Client: The target is a bacterial protein annotated as phosphoglycerate kinase, possibly a single domain of it: MKLWLLRHAPVVLAPGLCYGASDVPADSSLTRKAAKAFAPLLSEGTPVWVSGLLRAQQLAGALQAERPDLRAARIDLRLNEMDFGQWELHAWASIPRSAFDDWIADFAHHRFGGAESTQQLLYRVAAALADLRPATSSEVVWVTHAGVIRAVRHVVESGSPHIREASEWPKEAPEPGGWTSVDL

The starting design is a 93-residue minibinder: MPNWIKESLEEIETTDDKKILADYFDKDAKFLKNNRKYLEEMKKNPDFRKLLERYEKGEIEEVSDEEIEKLKEVLKIMLKYYKEFLEDFVENQ

Folding the sequences together gives this model.
Amino acid sequence: MKLWLLRHAPVVLAPGLCYGASDVPADSSLTRKAAKAFAPLLSEGTPVWVSGLLRAQQLAGALQAERPDLRAARIDLRLNEMDFGQWELHAWASIPRSAFDDWIADFAHHRFGGAESTQQLLYRVAAALADLRPATSSEVVWVTHAGVIRAVRHVVESGSPHIREASEWPKEAPEPGGWTSVDL
Amino acid sequence: MPNWIKESLEEIETTDDKKILADYFDKDAKFLKNNRKYLEEMKKNPDFRKLLERYEKGEIEEVSDEEIEKLKEVLKIMLKYYKEFLEDFVENQ
Repeated sequence: MKLWLLRHAPVVLAPGLCYGASDVPADSSLTRKAAKAFAPLLSEGTPVWVSGLLRAQQLAGALQAERPDLRAARIDLRLNEMDFGQWELHAWASIPRSAFDDWIADFAHHRFGGAESTQQLLYRVAAALADLRPATSSEVVWVTHAGVIRAVRHVVESGSPHIREASEWPKEAPEPGGWTSVDL
Repeated sequence: MPNWIKESLEEIETTDDKKILADYFDKDAKFLKNNRKYLEEMKKNPDFRKLLERYEKGEIEEVSDEEIEKLKEVLKIMLKYYKEFLEDFVENQ
């Protein structure tokens, strides 16, 4: 089974702000551009799952406008971006070194900003992957975020939802409004 | 990028205070010890290996005046790896 991983278009927010769980919108024009670029790649009636966050919902909606044959998108909150807790809507520039040092010292279990750990993100993404039905669909689309895409890559490439240290975290994700795929 | 990255690079470049440089080495060594990929890459640098030995003996503040420039160059590389790790969170969330 091919899993398409779509990253939402660039957000409408001041540059340099931290956002994960914050429900910020994406640029409407760049969202339509991303949907137009991606739409021709899909087989007829391909299932779509989407994050509960507005910026992802906008892209799923634009994609369905391009492809009316697609099934209604399944909203799955496990596809939401990592929750950065107290750092949400703060400038990355203002986050003290100690916050990052604490995260790296216990990368799996430390909750950056106090809300969600990397291991919690990996577990919810692995659970969503386990719910996919390869026997009934050859393709599925997830409309999601860079952190989820990296989590999928970790689970698929390592064969495990477990992580020990920061150097295991995948570095690459598509540009905003871009995509990648994995074979399941 | 967090402001402390740029501020740290600037301080490392301009200071000759061995205690300040040793404190940076302590923080950056802890980052590397929690990131074995970067630690193994840094171990290819012979100046880093010598400084790491001093650090493990509790002697990193005892670098000679002659060694200060090597310590600064090593610190800049260590901090560059930390910046590289953070890049995905700051620029690609």

What is the site like?

Consultant: A target helix presents hydrophobic W92, F100, W103 and I104 beside charged R97 and D101. Nearby lie the target's R7, R150 and the stretch from E165 to K171. All structures and binding effects here are model predictions, not measurements.

Client: The first mutant has D88E in the binder's fifth helix and Q93Y at the tip of its tail. What happens?

Consultant: The predicted effect is neutral, so the start remains the incumbent, our best design so far. E88 only grazes target K171, where aspartate rested against it. Y93 trades hydrogen bonds to target L17, Y19 and W92 for one to W169, plus contact with F84 and W103. Gains and losses may cancel.

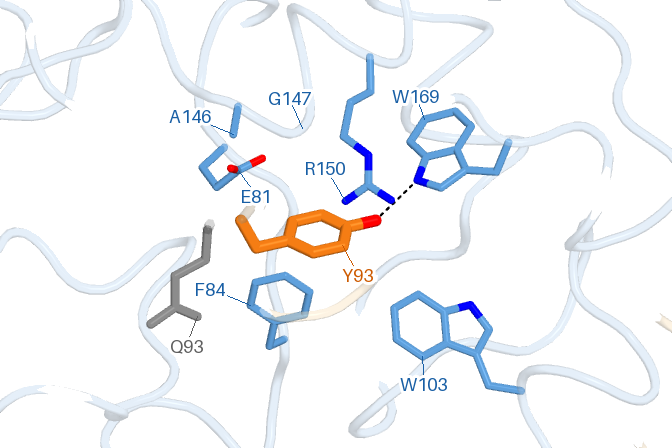
Q93Y, with the old side chain gray, the new one orange and target residues, including F84, W103 and W169, blue. The close-ups each come from a single predicted structure, whose polar contacts are dashed; the description keeps to bonds found in a majority of the models.

Client: What about D28N in the second helix with F89T in the tail?

Consultant: This is a better predicted binder and becomes the incumbent. Position 28's salt bridge to target R97 becomes a hydrogen bond. F89 lay against target W92, W103, F107 and W169; threonine keeps only W169, while binder V90 gains target W103. The tail may settle more comfortably, but neither substitution can be credited alone.

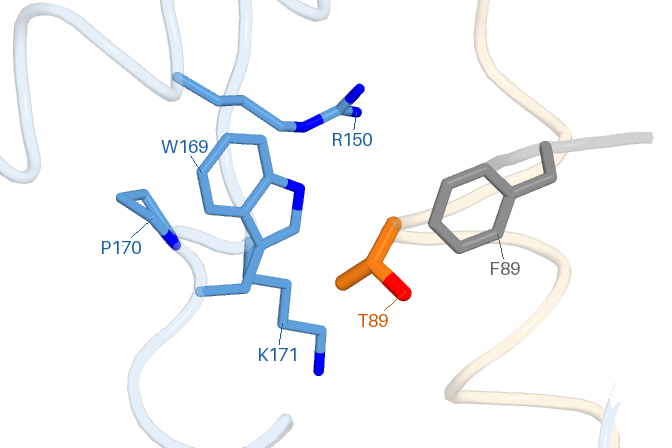
F89T near target R150, W169 and K171, with the old binder laid onto the new pose.

Client: And E91M, also in the tail?

Consultant: The predicted effect is positive, and M91 joins N28 and T89 in the incumbent. Both side chains touch target W92, but uncharged, flexible methionine probably suits that aromatic ring better than glutamate. Binder F85 also regains contact with target F107.

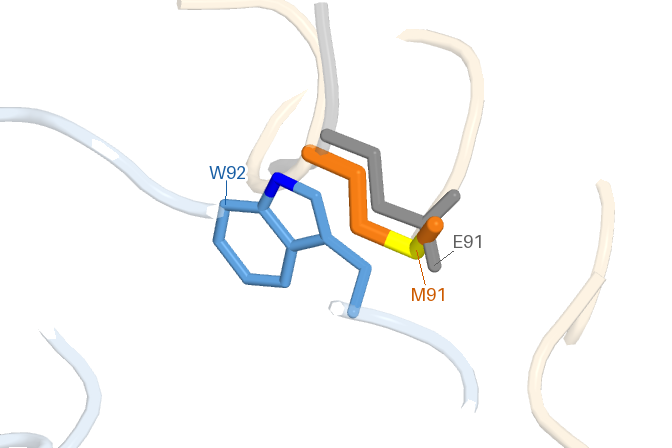
E91M beside target W92.

Client: How does N34L in the second helix fare?

Consultant: It is a far poorer predicted binder. Leucine keeps target I104 and adds A105, but the backbone hydrogen bond to target A166 goes. Binder R36 also loses packing and a backbone hydrogen bond with target E165, suggesting that the neighbouring segment is disturbed.

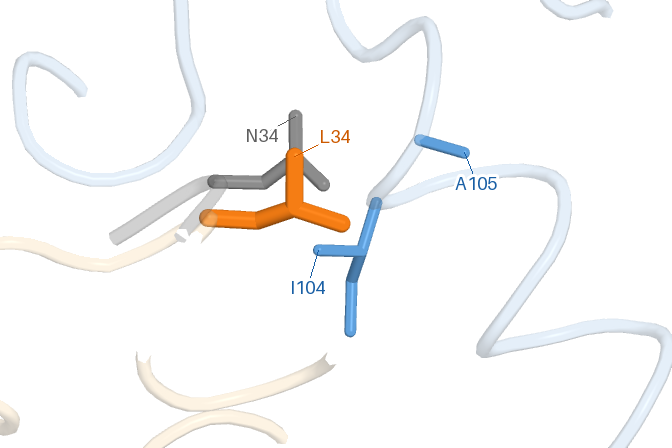
N34L beside target I104 and A105.

Client: Suppose the tail takes V90W and M91V?

Consultant: The predicted effect is negative. V90 touched target W103, and tryptophan adds M82, F84, W92 and F107, while V91 still meets W92. However, binder E84 and T89 both lose target K171. The added bulk may displace other contacts, though losing methionine could matter too.

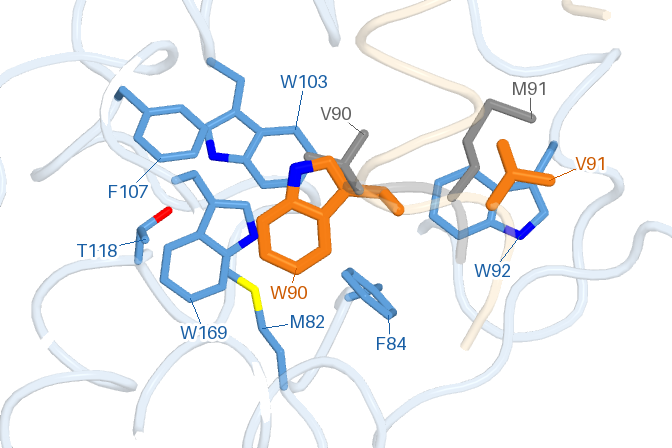
V90W and M91V among target F84, W92, W103 and F107.

Client: What do M91K and N92H do in that same tail?

Consultant: They make a poorer predicted binder. Lysine still touches target W92 but puts a charge back there. Histidine rests against target A146 and R150, giving up N92's hydrogen bonds to R7 and R150. Either change could be responsible.

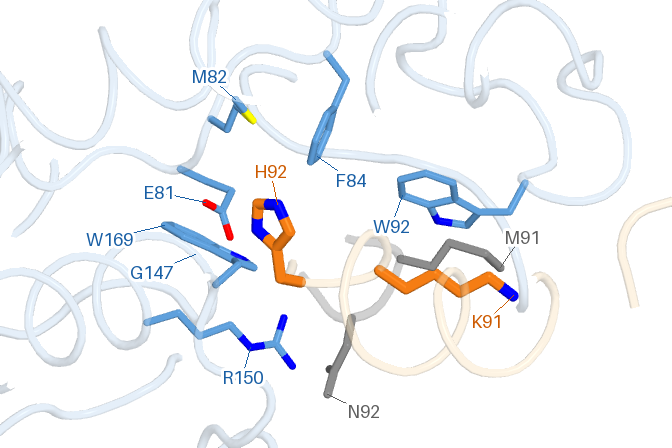
N92H and M91K near target W92 and R150.

Client: And P2Y, in the binder's opening loop?

Consultant: Its predicted effect is negative. Proline only brushed target W92, A93 and F100, whereas tyrosine leans on W92 and F100. Elsewhere, binder E84 loses its salt bridge to target K171 and binder F85 leaves target F107, which may outweigh the gain.

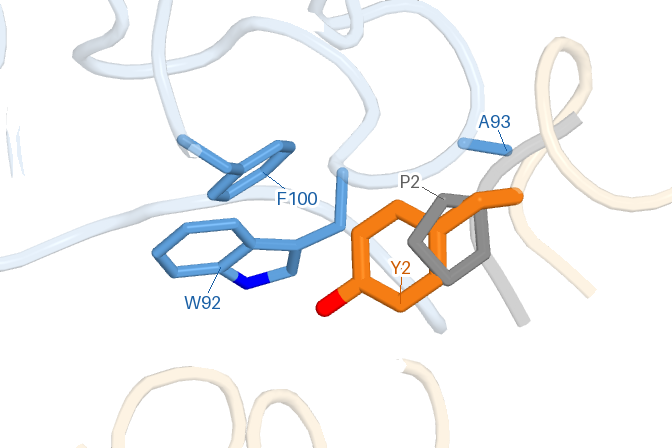
P2Y beside target W92, A93 and F100.

Client: What comes of Y82W in the fifth helix?

Consultant: A poorer predicted binder. Tyrosine fits against target R97, F100 and I104 and hydrogen-bonds to both the side chain and backbone of D101. Tryptophan loses those bonds and the R97 contact, a plausible cause.

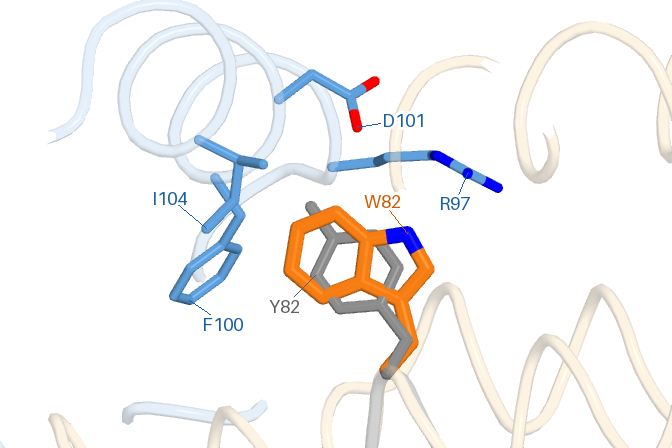
Y82W among target R97, F100, D101 and I104.

Client: Back in the second helix, what about N34H?

Consultant: Predicted binding is about unchanged, and the incumbent stays. Like leucine, histidine touches target I104 and A105 and drops the A166 bond, so that loss alone cannot explain leucine's result. Here binder R36 keeps its contacts with target E165, which may be the difference.

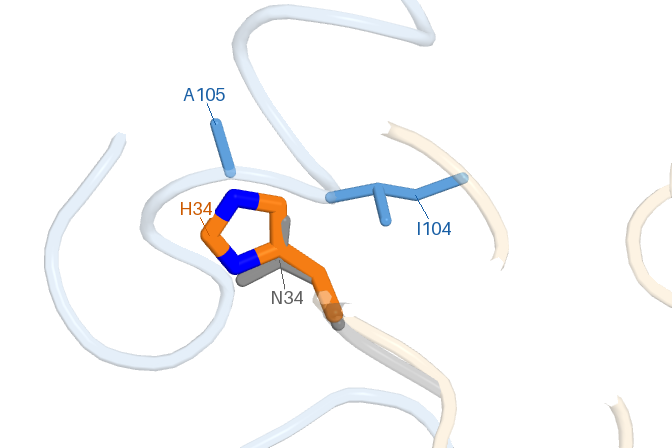
N34H beside target I104 and A105.

Client: And T89Y in the tail?

Consultant: The predicted effect is neutral, so threonine stays. The residue's backbone hydrogen bond moves from target R150 to W169, and the ring lies along W169, P170 and K171. Binder E84 loses its salt bridge, perhaps offsetting the extra contact.

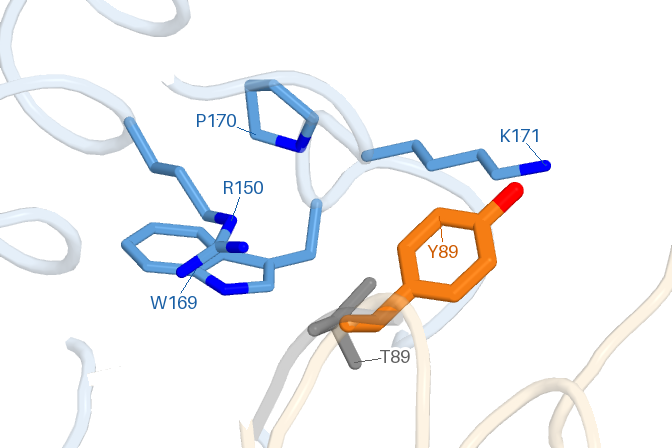
T89Y near target R150, W169, P170 and K171.

Client: What if the tail ends with N92D and Q93N?

Consultant: That is neither a better nor a poorer predicted binder, and it is not kept. D92 forms salt bridges with target R7 and R150 in place of hydrogen bonds. The shorter N93 still bonds to target L17 and Y19, but no longer to W92. The two effects may balance.

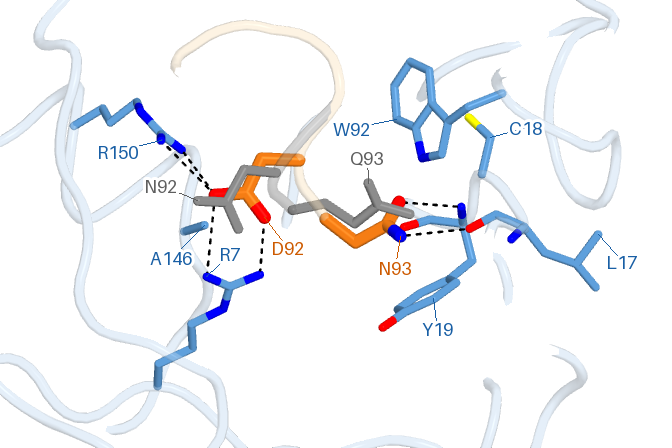
Q93N and N92D among target R7, Y19, W92 and R150.

Client: What does removing a side chain with N34G do?

Consultant: The predicted effect is neutral, leaving the incumbent in place. Glycine gives up target I104 but retains the backbone bond to A166. Apparently the asparagine side chain contributes little.

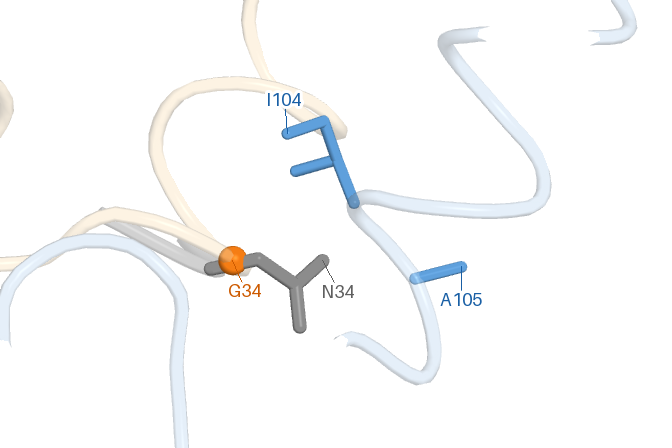
N34G beside target I104 and A105.

Client: How about K27W in the second helix with T89E in the tail?

Consultant: The predicted effect is strongly negative. W27 stays against target R97 but exchanges a backbone hydrogen bond there for a bond to D101. E89 shifts its backbone bond from target R150 to W169, as tyrosine did harmlessly. Binder N28 loses its bond to target R97, and binder R36 loses packing and its backbone bond with target E165. Those losses may matter, but neither substitution can be singled out.

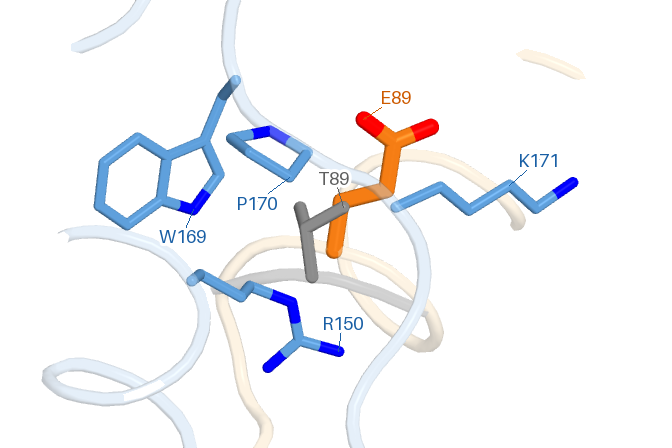
T89E near target R150, W169 and K171.

Client: And M1L at the N-terminus with E84K in the fifth helix?

Consultant: This mutant is a poorer predicted binder. Position 1 hardly reaches target A93 either way. K84 loses glutamate's salt bridge to target K171 and finds no stable partner, so the charge reversal is the likelier cause, though it is not isolated.

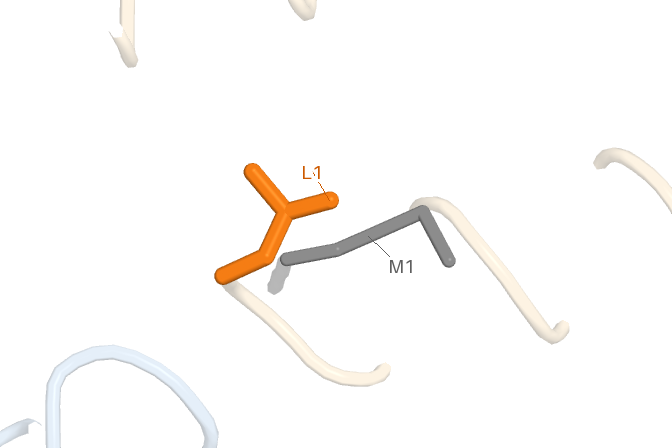
M1L, with no target residue close enough to be drawn.

Client: What about Y82F in the fifth helix?

Consultant: The predicted effect is negative. Phenylalanine preserves the contacts with target R97, F100 and I104 but lacks the hydroxyl that bonds to D101. Since tryptophan loses those bonds too, the hydroxyl appears important.

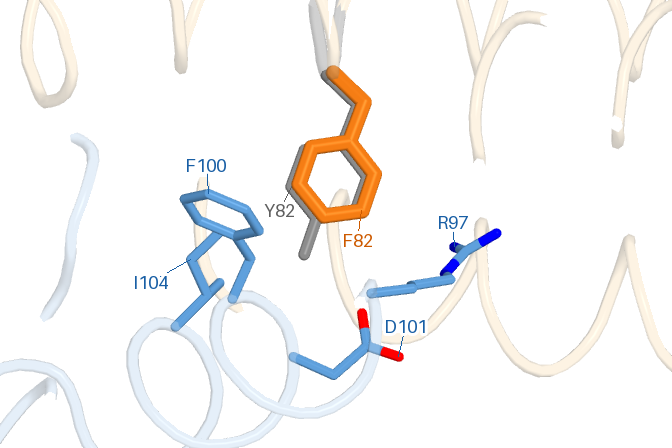
Y82F among target R97, F100, D101 and I104.

Client: Which design is best overall?

Consultant: The one carrying D28N, F89T and E91M. It is a far better predicted binder than the start, with a confidently modelled interface: MPNWIKESLEEIETTDDKKILADYFDKNAKFLKNNRKYLEEMKKNPDFRKLLERYEKGEIEEVSDEEIEKLKEVLKIMLKYYKEFLEDTVMNQ

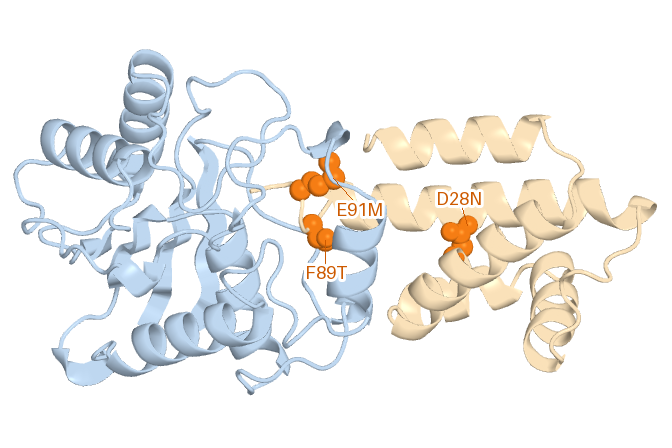
The whole final complex, with the target pale blue, the binder pale orange and side chains that differ from the start as orange spheres.

Client: So what does this target want from a binder?

Consultant: The predictions favor hydrophobic cover for its helix: binder W4 and L86 on target F100, binder F31 and F85 on target I104, binder V90 on target W103, and methionine at 91 on target W92. Binder position 82 does best as tyrosine, supplying both a ring and a hydroxyl for target D101.

Around that core, they favor polar partners: binder K27 and N28 for target R97, binder R36 for target E165, an acid at 84 for target K171, and hydrogen-bonding residues at 92 and 93 for target R7, R150 and Y19. Binder position 89 accepts threonine or tyrosine, and 34 accepts asparagine, histidine or glycine.

They disfavor leucine at 34, tyrosine at 2, and changes that loosen the hold on target E165. Lysine at 84 or 91 and tryptophan at 27 or 90 are suspect, though seen only in paired substitutions. A larger side chain that touches more of the target does not by itself improve predicted binding.